The starting design is a nanobody set against a largely helical face of the bacterial ribonuclease VapC. The structures and changes in binding described here come from prediction, so they are best taken as plausible estimates and not as measurements.

Target sequence: MILVDTSVWIDHFRHSEPLLAEALVRQEVVMHPMVIGELATGNLRDRAQTLSDLRSLPPASEASFGEGLHFLESRKLHGKGLGWIDIQLLASAVLGSFRLWSSDKRLRDAAKALDVAFEPKRTS

Starting nanobody: QVQLQESGGGLVQAGGSLRLSCAASGNDLKSYYVGWYRQAPGKEREFVAGILDDSTDYADSVKGRFTISRDNAKNTVYLQMNSLKPEDTAVYYCAAIEPYSVPAYWGQGTQVTVSS

Co-folded model of the target and the binder:
């Protein structure tokens, strides 16, 4: 199962991401409420329908606030340019055994260090 | 949206060939991502092949034996299956998603049975 970050969703809505389209068809994508929240702050085409479709995706495992803080501290994720939503997504990926997909370098590097990074395999 | 109907399944001996068709109605598949999936009894559904524009992708287990193709004039996507093996026995589904979009559409499936 693949947890998809806001950066990849934005790319998909702007330019179409074939690997995300494939993962959606394969039913391999989980959705985190923080990602929906970030997308909802932007301009969405067919907003009500798009939000409804995003909410219909399988839910990702969620860390509580306290679990997120503990995760941040125990994994020493502070001071790396990661935001709170990034911490929540990393925690979700560890908690649910998901692979985290992001085009943000700092989040990808953190996901690699935690062995939860999704590495797209597209060769063409 | 779009409604998908698979056809071309059947019984075939090992080493034989079949061509599956995925015909669409309700909308044009020209710009859609289209994939073939299969599910054997008691197993999870697995990816077989996909096509978007001119780009194709295949599962390792079928690479070199199966070919996905598109005929936009007929609004149909094909799966040419050569050198069939008993392990290819499954219900084959086509699925499609519009670029920039979230929801996917699925056909009802067609049975492929490969006898040894």
């Amino acid at each position: 199962m693949i947890l998809v970050d806001t950066s990849v969703w934005i790319d998909h809505f702007r330019h179409s991401e074939p690997l995300l389209a494939e993962a959606l068809v394969r039913q391999e994508v989980v959705m985190h409420p923080m990602v929906i929240g970030e997308l909802a702050t932007g301009n969405l085409r067919d907003r009500a329908q798009t939000l409804s479709d995003l909410r219909s995706l399988p839910p990702a495992s969620e860390a509580s606030f306290g679990e997120g803080l503990h995760f941040l501290e125990s994994r020493k994720l502070h001071g790396k340019g990661l935001g709170w939503i990034d911490i929540q997504l990393l925690a979700s990926a560890v908690l649910g055994s998901f692979r985290l997909w992001s085009s943000d370098k700092r989040l990808r590097d953190a996901a690699k260090a935690l062995d939860v990074a999704f590495e797209p395999k597209r060769t063409s | 949206q779009v409604q998908l109907q698979e056809s071309g399944g059947g019984l075939v001996q090992a080493g034989g060939s079949l061509r599956l068709s995925c015909a669409a109605s309700g909308n044009d598949l020209k710009s859609y991502y289209v994939g073939w999936y299969r599910q054997a009894p008691g197993k999870e559904r697995e990816f077989v092949a996909g096509i978007l524009d001119d780009s194709t992708d295949y599962a390792d287990s079928v690479k070199g034996r199966f070919t996905i193709s598109r005929d936009n004039a007929k609004n149909t996507v094909y799966l040419q299956m050569n050198s069939l093996k008993p392990e290819d026995t499954a219900v084959y589904y086509c699925a499609a998603i519009e670029p920039y979009s979230v929801p996917a559409y699925w056909g009802q499936g067609t049975q492929v049975t490969v006898s040894s």

Numbering runs sequentially along each chain, with no antibody scheme. CDR3 supplies much of the interface: V102 sits among the target's W9, F13, D53, L54 and L57, I97 lies against A21, L24 and V25, and Y100 rests on R14, H15 and S16. The binder's Y33, Y37, A104 and W106 also gather around target V25. Each mutant is made from the baseline, the best design so far, and compared with it.

What does Y33→W do in CDR1? The mutant is on a par with the baseline in silico. Tyrosine touches the target's E22 and V25, while tryptophan keeps only V25, and binder F47 loses target R26. The larger ring finds no additional partner, and Y33 stays.

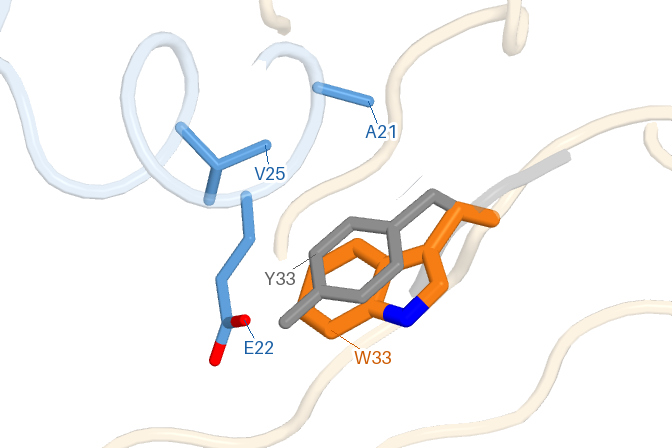
Y33→W beside target A21, E22 and V25, with the old side chain gray, the new one orange and target residues blue, as in every close-up. These views use one predicted model apiece and draw its polar contacts as dashes; a bond that most other predictions lack is treated as absent in the text.

How does CDR3 take Y100→R with S101→R? The pair outperforms the baseline in silico and is carried forward. R100 keeps tyrosine's contacts with target R14 and S16 and trades H15 for H12 and F13, though it nears the like-charged target R45. R101 retains serine's backbone hydrogen bond to target H12 and adds a salt bridge to D46. That charge pairing may help, but neither substitution is tested alone.

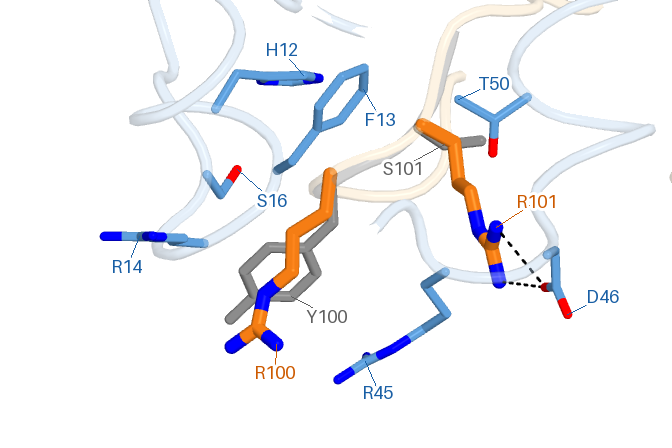
Y100→R and S101→R with target H12, F13, R14, S16, R45 and D46.

What comes of combining K30→S, I97→L and V102→M? This mutant underperforms badly in silico, and no reliable binding pose emerges. K30 has no stable contact to lose, whereas I97 and V102 both fill largely hydrophobic sites. Leucine moves the branch point and methionine lengthens the side chain, so either could spoil a close fit.

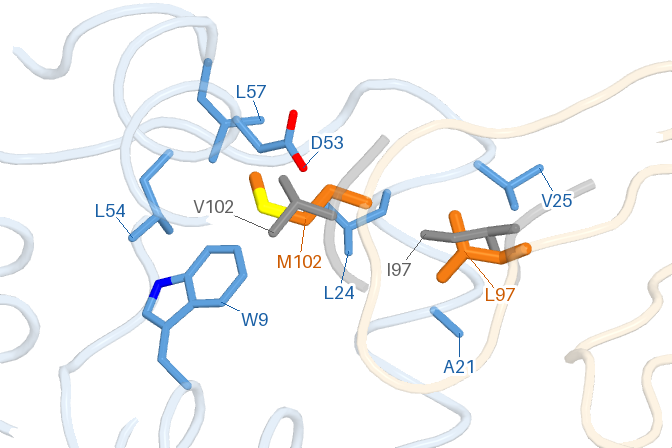
I97→L and V102→M among target W9, A21, L24, V25, D53, L54 and L57.

What about D57→Y in CDR2? In silico, it underperforms the baseline. Aspartate sits near the like-charged target E22, while tyrosine only grazes T123, and binder R101 now comes close to target R45. Removing one repulsion is evidently not enough, perhaps because the ring finds little to rest on and another repulsion appears.

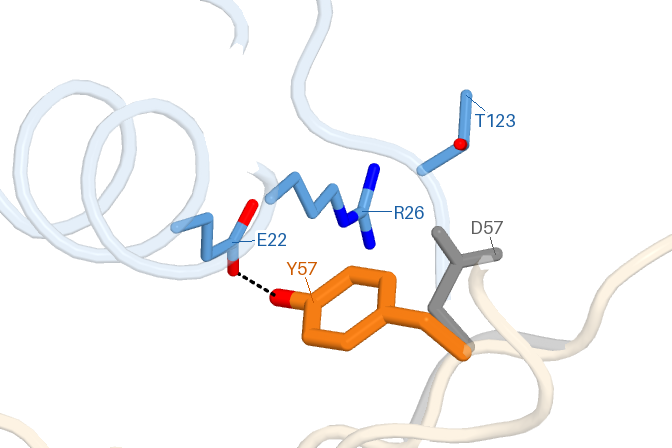
D57→Y near target E22, R26 and T123, with the old binder superimposed on the new pose.

How does I97→F fare alone? It underperforms by a wide margin in silico, leaving the nanobody without a dependable placement. Isoleucine fits against the target's A21, L24 and V25. Phenylalanine is hydrophobic too, but its broad, rigid ring is probably too bulky for that space.

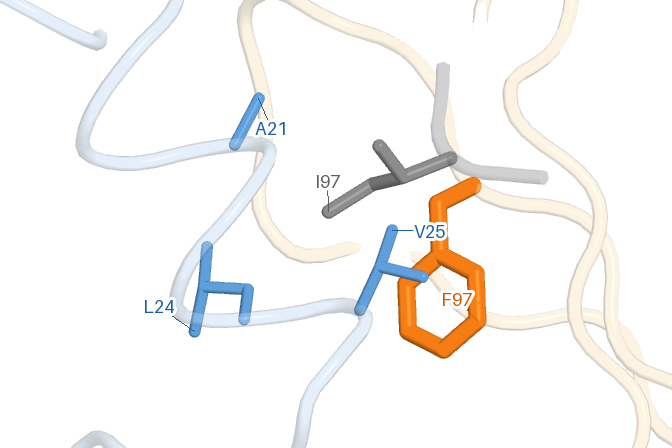
I97→F beside target A21, L24 and V25.

What follows from R100→Y, V102→F and A104→S? The mutant heavily underperforms in silico, and its pose is uncertain. Tyrosine at 100 is already accommodated in the starting design, making it the least likely culprit. Phenylalanine may overfill valine's site by target W9 and F13, and serine puts a hydroxyl against the nonpolar target V25, but their effects cannot be separated.

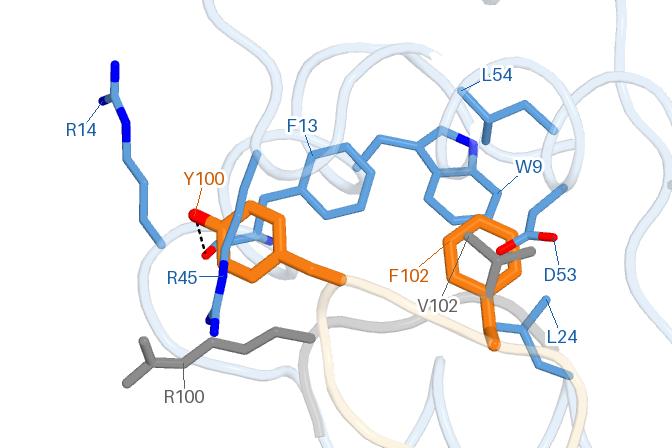
R100→Y and V102→F with target W9, F13, R14, R45, D53 and L54.

What is the effect of V102→T? This single substitution underperforms severely in silico, with no trustworthy pose. Threonine has nearly valine's shape but exchanges a methyl for a hydroxyl. Among the target's W9, F13, L54 and L57, that hydroxyl would likely give up water with little in return. With the methionine and phenylalanine mutants, this suggests a site that needs a side chain both compact and nonpolar.

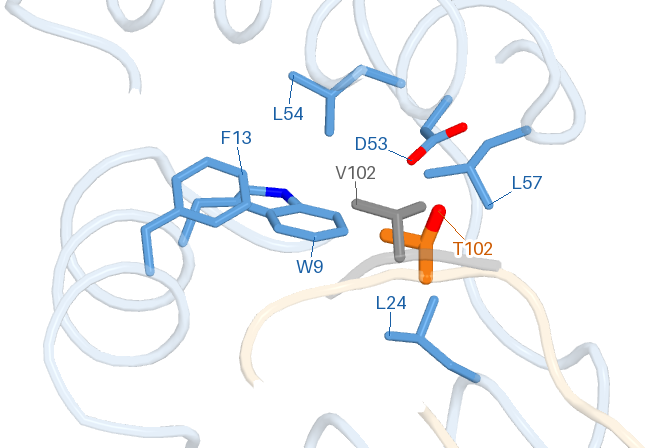
V102→T among target W9, F13, L24, D53, L54 and L57.

Where do L52→E and A104→V lead? Together they underperform sharply in silico. Glutamate still touches target P18, as leucine does, and valine adds target L24 to alanine's contact with V25, so the contacts alone do not explain the drop. A charge against proline or crowding at 104 could be responsible.

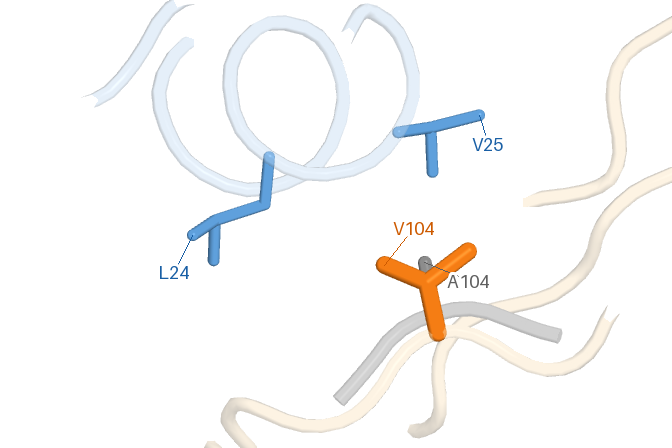
A104→V beside target L24 and V25.

What happens with P99→G? The mutant greatly underperforms in silico and cannot be placed with confidence. Proline only brushes target S16, so little direct contact is at stake. Exchanging the most constrained residue for the most flexible may loosen the loop that presents binder residues 100 to 102.

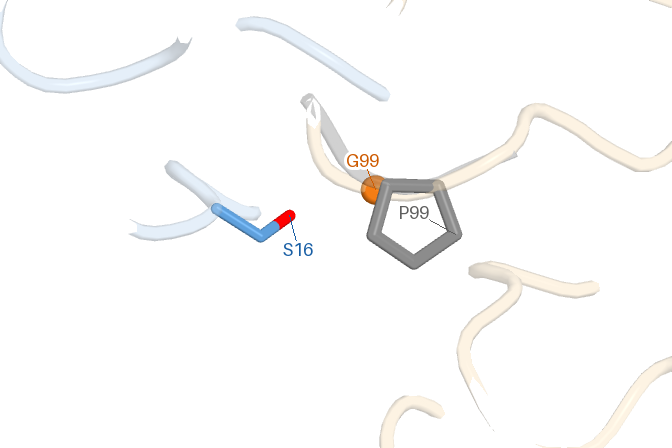
P99→G near target S16.

How do I97→Q and P99→S work together? They outperform the baseline in silico, and both are kept. Glutamine preserves isoleucine's contacts with target A21, L24 and V25, while serine turns proline's glancing touch into a hydrogen bond with S16. Elsewhere, binder Y33 moves from target V25 to A21, binder R45 makes a backbone hydrogen bond to target R26, binder F47 meets target E22, and binder R100 loses target H12.

The credit cannot be divided, but position 97 clearly accepts a slender polar side chain in this setting. Proline is also replaceable at 99, perhaps because serine is less flexible than glycine and can anchor itself to the target.

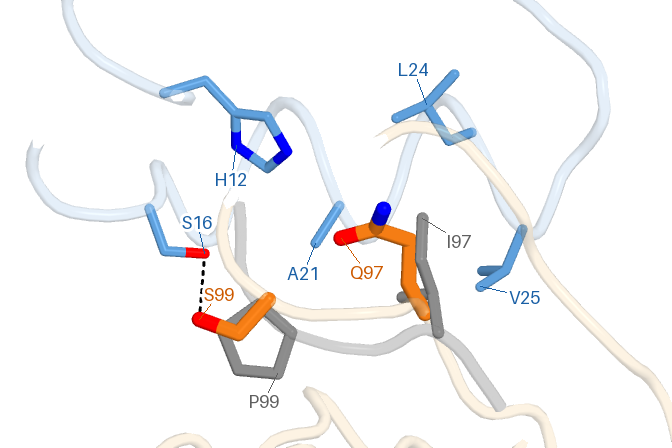
I97→Q and P99→S with target H12, S16, A21, L24 and V25.

What results from L52→G, S99→N and R100→N? The combination underperforms in silico. Glycine gives up leucine's packing on target S16 and P18, and N99 loses serine's hydrogen bond to S16. N100 hydrogen-bonds to S16 and the target backbone at H12 and F13, but lacks arginine's contacts with R14. Those bonds, and a new contact from binder Y33 to target P18, apparently fail to cover the losses.

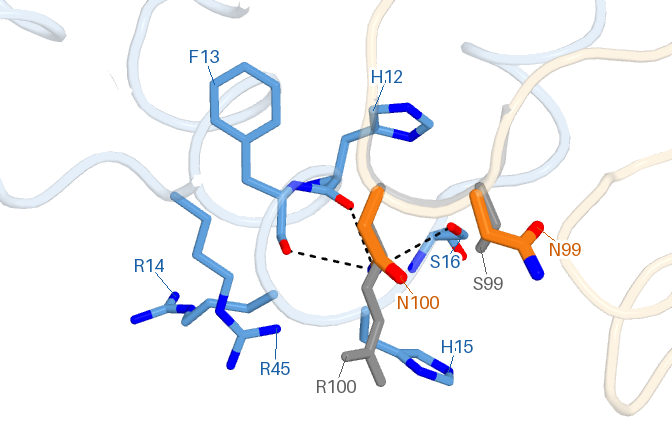
S99→N and R100→N with target H12, F13, R14, H15, S16 and R45.

What do D57→L and Y58→R change? The mutant comes out about level in silico, so the baseline stands. In the current pose D57 forms a salt bridge with target R122, whereas leucine only skims E22. Position 58 makes no lasting contact with either side chain. Binder S99 also loses its bond to target S16, and the contacts do not show why these losses cost so little.

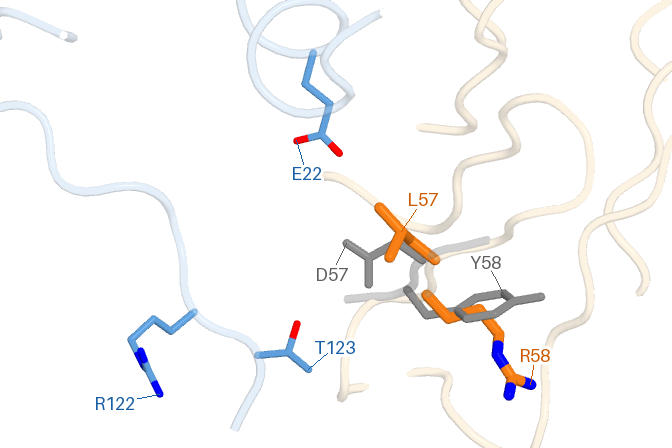
D57→L and Y58→R near target E22, R122 and T123.

How do D28→N, S31→N and D57→N perform as a set? They outperform the baseline in silico and join it. Positions 28 and 31 have no persistent target contact before or after. N57 gives up the salt bridge to target R122 and lightly touches E22 and T123, while binder R101 gains a salt bridge to target D53. Shedding negative charge may suit this acidic neighborhood, though the tyrosine and leucine mutants suggest that neutralizing 57 is not sufficient by itself.

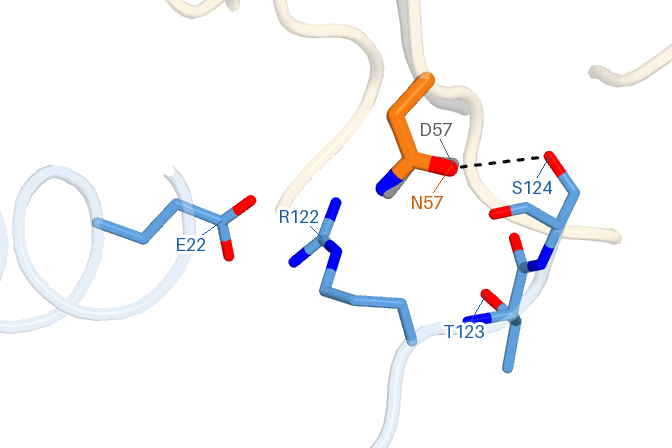
D57→N near target E22, R122, T123 and S124.

What does Y33→W do in this background? It now outperforms the baseline in silico and is adopted. Tyrosine touches target A21 and E22, while tryptophan spans P18, A21, E22 and V25, and binder A104 gains target L24. The intervening substitutions, perhaps those at 97 and 99 that shifted Y33's contacts, seem to let the larger ring lie along the helix. A substitution that makes no difference in one design can matter in another.

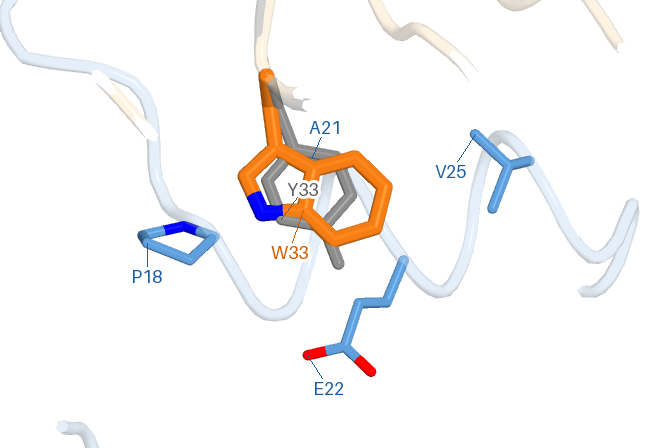
Y33→W against target P18, A21, E22 and V25.

What about R101→N with V102→M? The pair drastically underperforms in silico, yielding no convincing pose. Asparagine cannot reproduce arginine's salt bridge to target D46, and methionine may be too long for valine's site. Since the starting design holds a pose with serine at 101, and every mutant at 102 loses its pose, methionine is the stronger suspect.

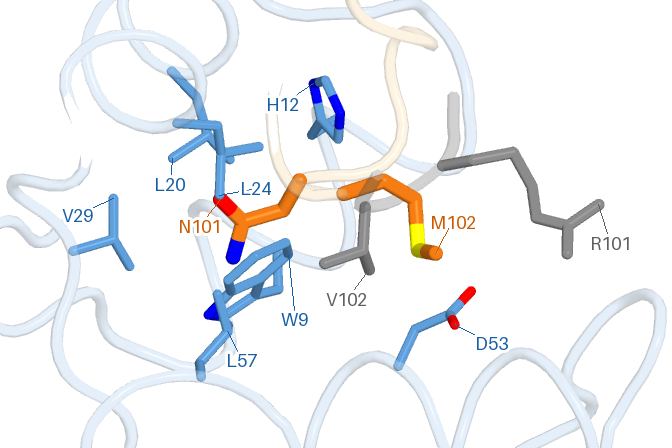
R101→N and V102→M, overlaid on the earlier design's pose, with target W9, H12, L24, D53 and L57.

How does the interface respond to A96→V, P103→S and A104→S? This mutant underperforms in silico. Position 96 is at the fringe of target V25 either way. S103 replaces proline's packing on target D53 with a hydrogen bond, and S104 keeps V25 but loses L24. Binder R100 also loses packing on target S16, while R101 gains some on D46. A looser loop and thinner nonpolar contact may outweigh the new bond.

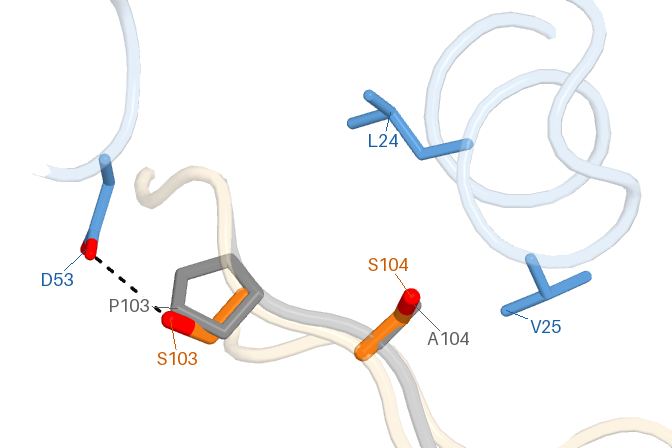
P103→S and A104→S beside target L24, V25 and D53.

What difference does R100→T make? It roughly matches the baseline in silico, and arginine is retained. Threonine still rests on target F13 and S16 but loses arginine's packing on R14 and its hydrogen bonds along this stretch. In exchange, the repulsion with target R45 becomes a hydrogen bond. The gains and losses plausibly cancel.

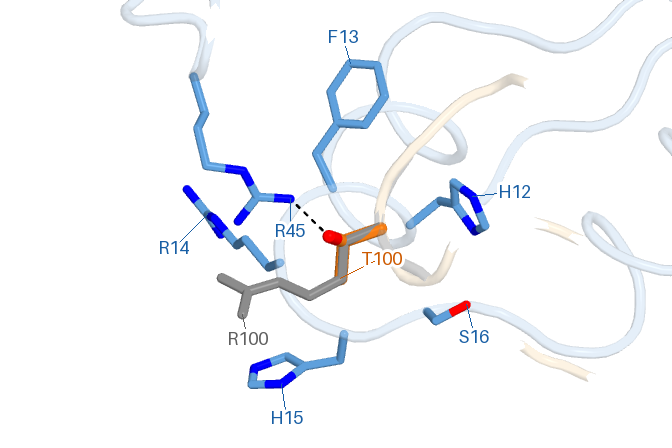
R100→T with target H12, F13, R14, H15, S16 and R45.

And E98→G? In silico the mutant underperforms markedly, with no well-defined pose. Glutamate makes only slight contact with target H12, which does not account for such a loss. As at position 99, glycine may leave CDR3 too flexible to hold its shape.

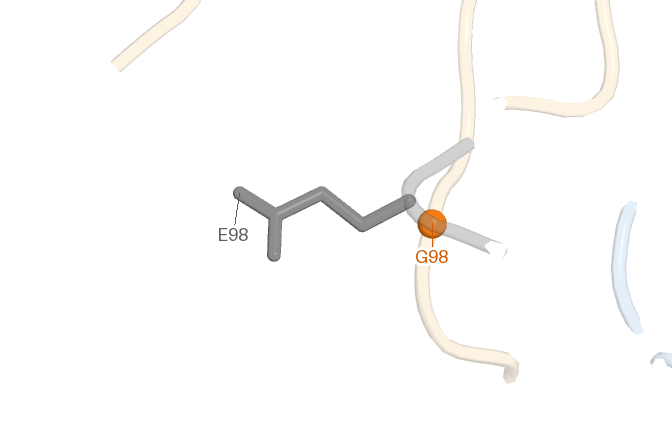
E98→G overlaid on the earlier design's pose, with no target residue near enough to be drawn.

The best design overall carries D28→N, S31→N, Y33→W, D57→N, I97→Q, P99→S, Y100→R and S101→R. It far outperforms the starting design in silico, and its interface is predicted with confidence.

Final nanobody: QVQLQESGGGLVQAGGSLRLSCAASGNNLKNYWVGWYRQAPGKEREFVAGILDDSTNYADSVKGRFTISRDNAKNTVYLQMNSLKPEDTAVYYCAAQESRRVPAYWGQGTQVTVSS

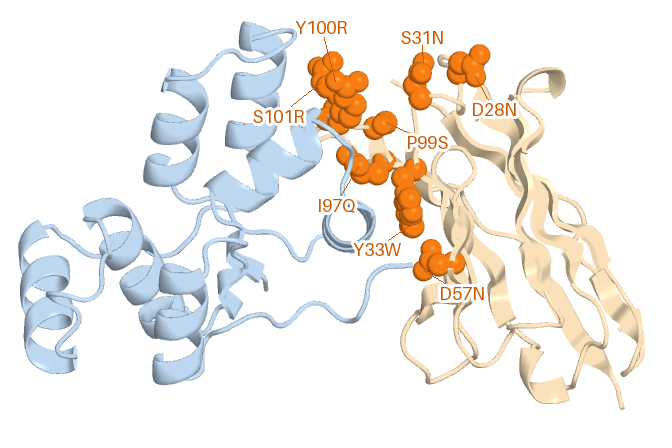
The whole final complex, with the target pale blue, the binder pale orange and side chains that differ from the start as orange spheres.

For this target, the predictions favor a compact, nonpolar anchor at binder position 102, with valine seated among the target's W9, F13, L54 and L57. Along the target helix from P18 to V25, they favor a slender glutamine at 97, alanine at 104 and, once the other substitutions are in place, a broad tryptophan at 33. Framework Y37 and W106 complete the cover over target V25, and leucine at 52 and proline at 103 are worth keeping.

The polar edge is best served by serine at 99, bonding to target S16, and arginine at 101, pairing with target D46, although both arrive with other substitutions. Position 100 does about equally well with arginine or threonine, and 57 accepts a small neutral amide. The predictions weigh against a larger or polar residue at 102, an aromatic ring at 97 or 57, and glycine at 98 or 99, where residues that scarcely touch the target appear to keep the loop in shape.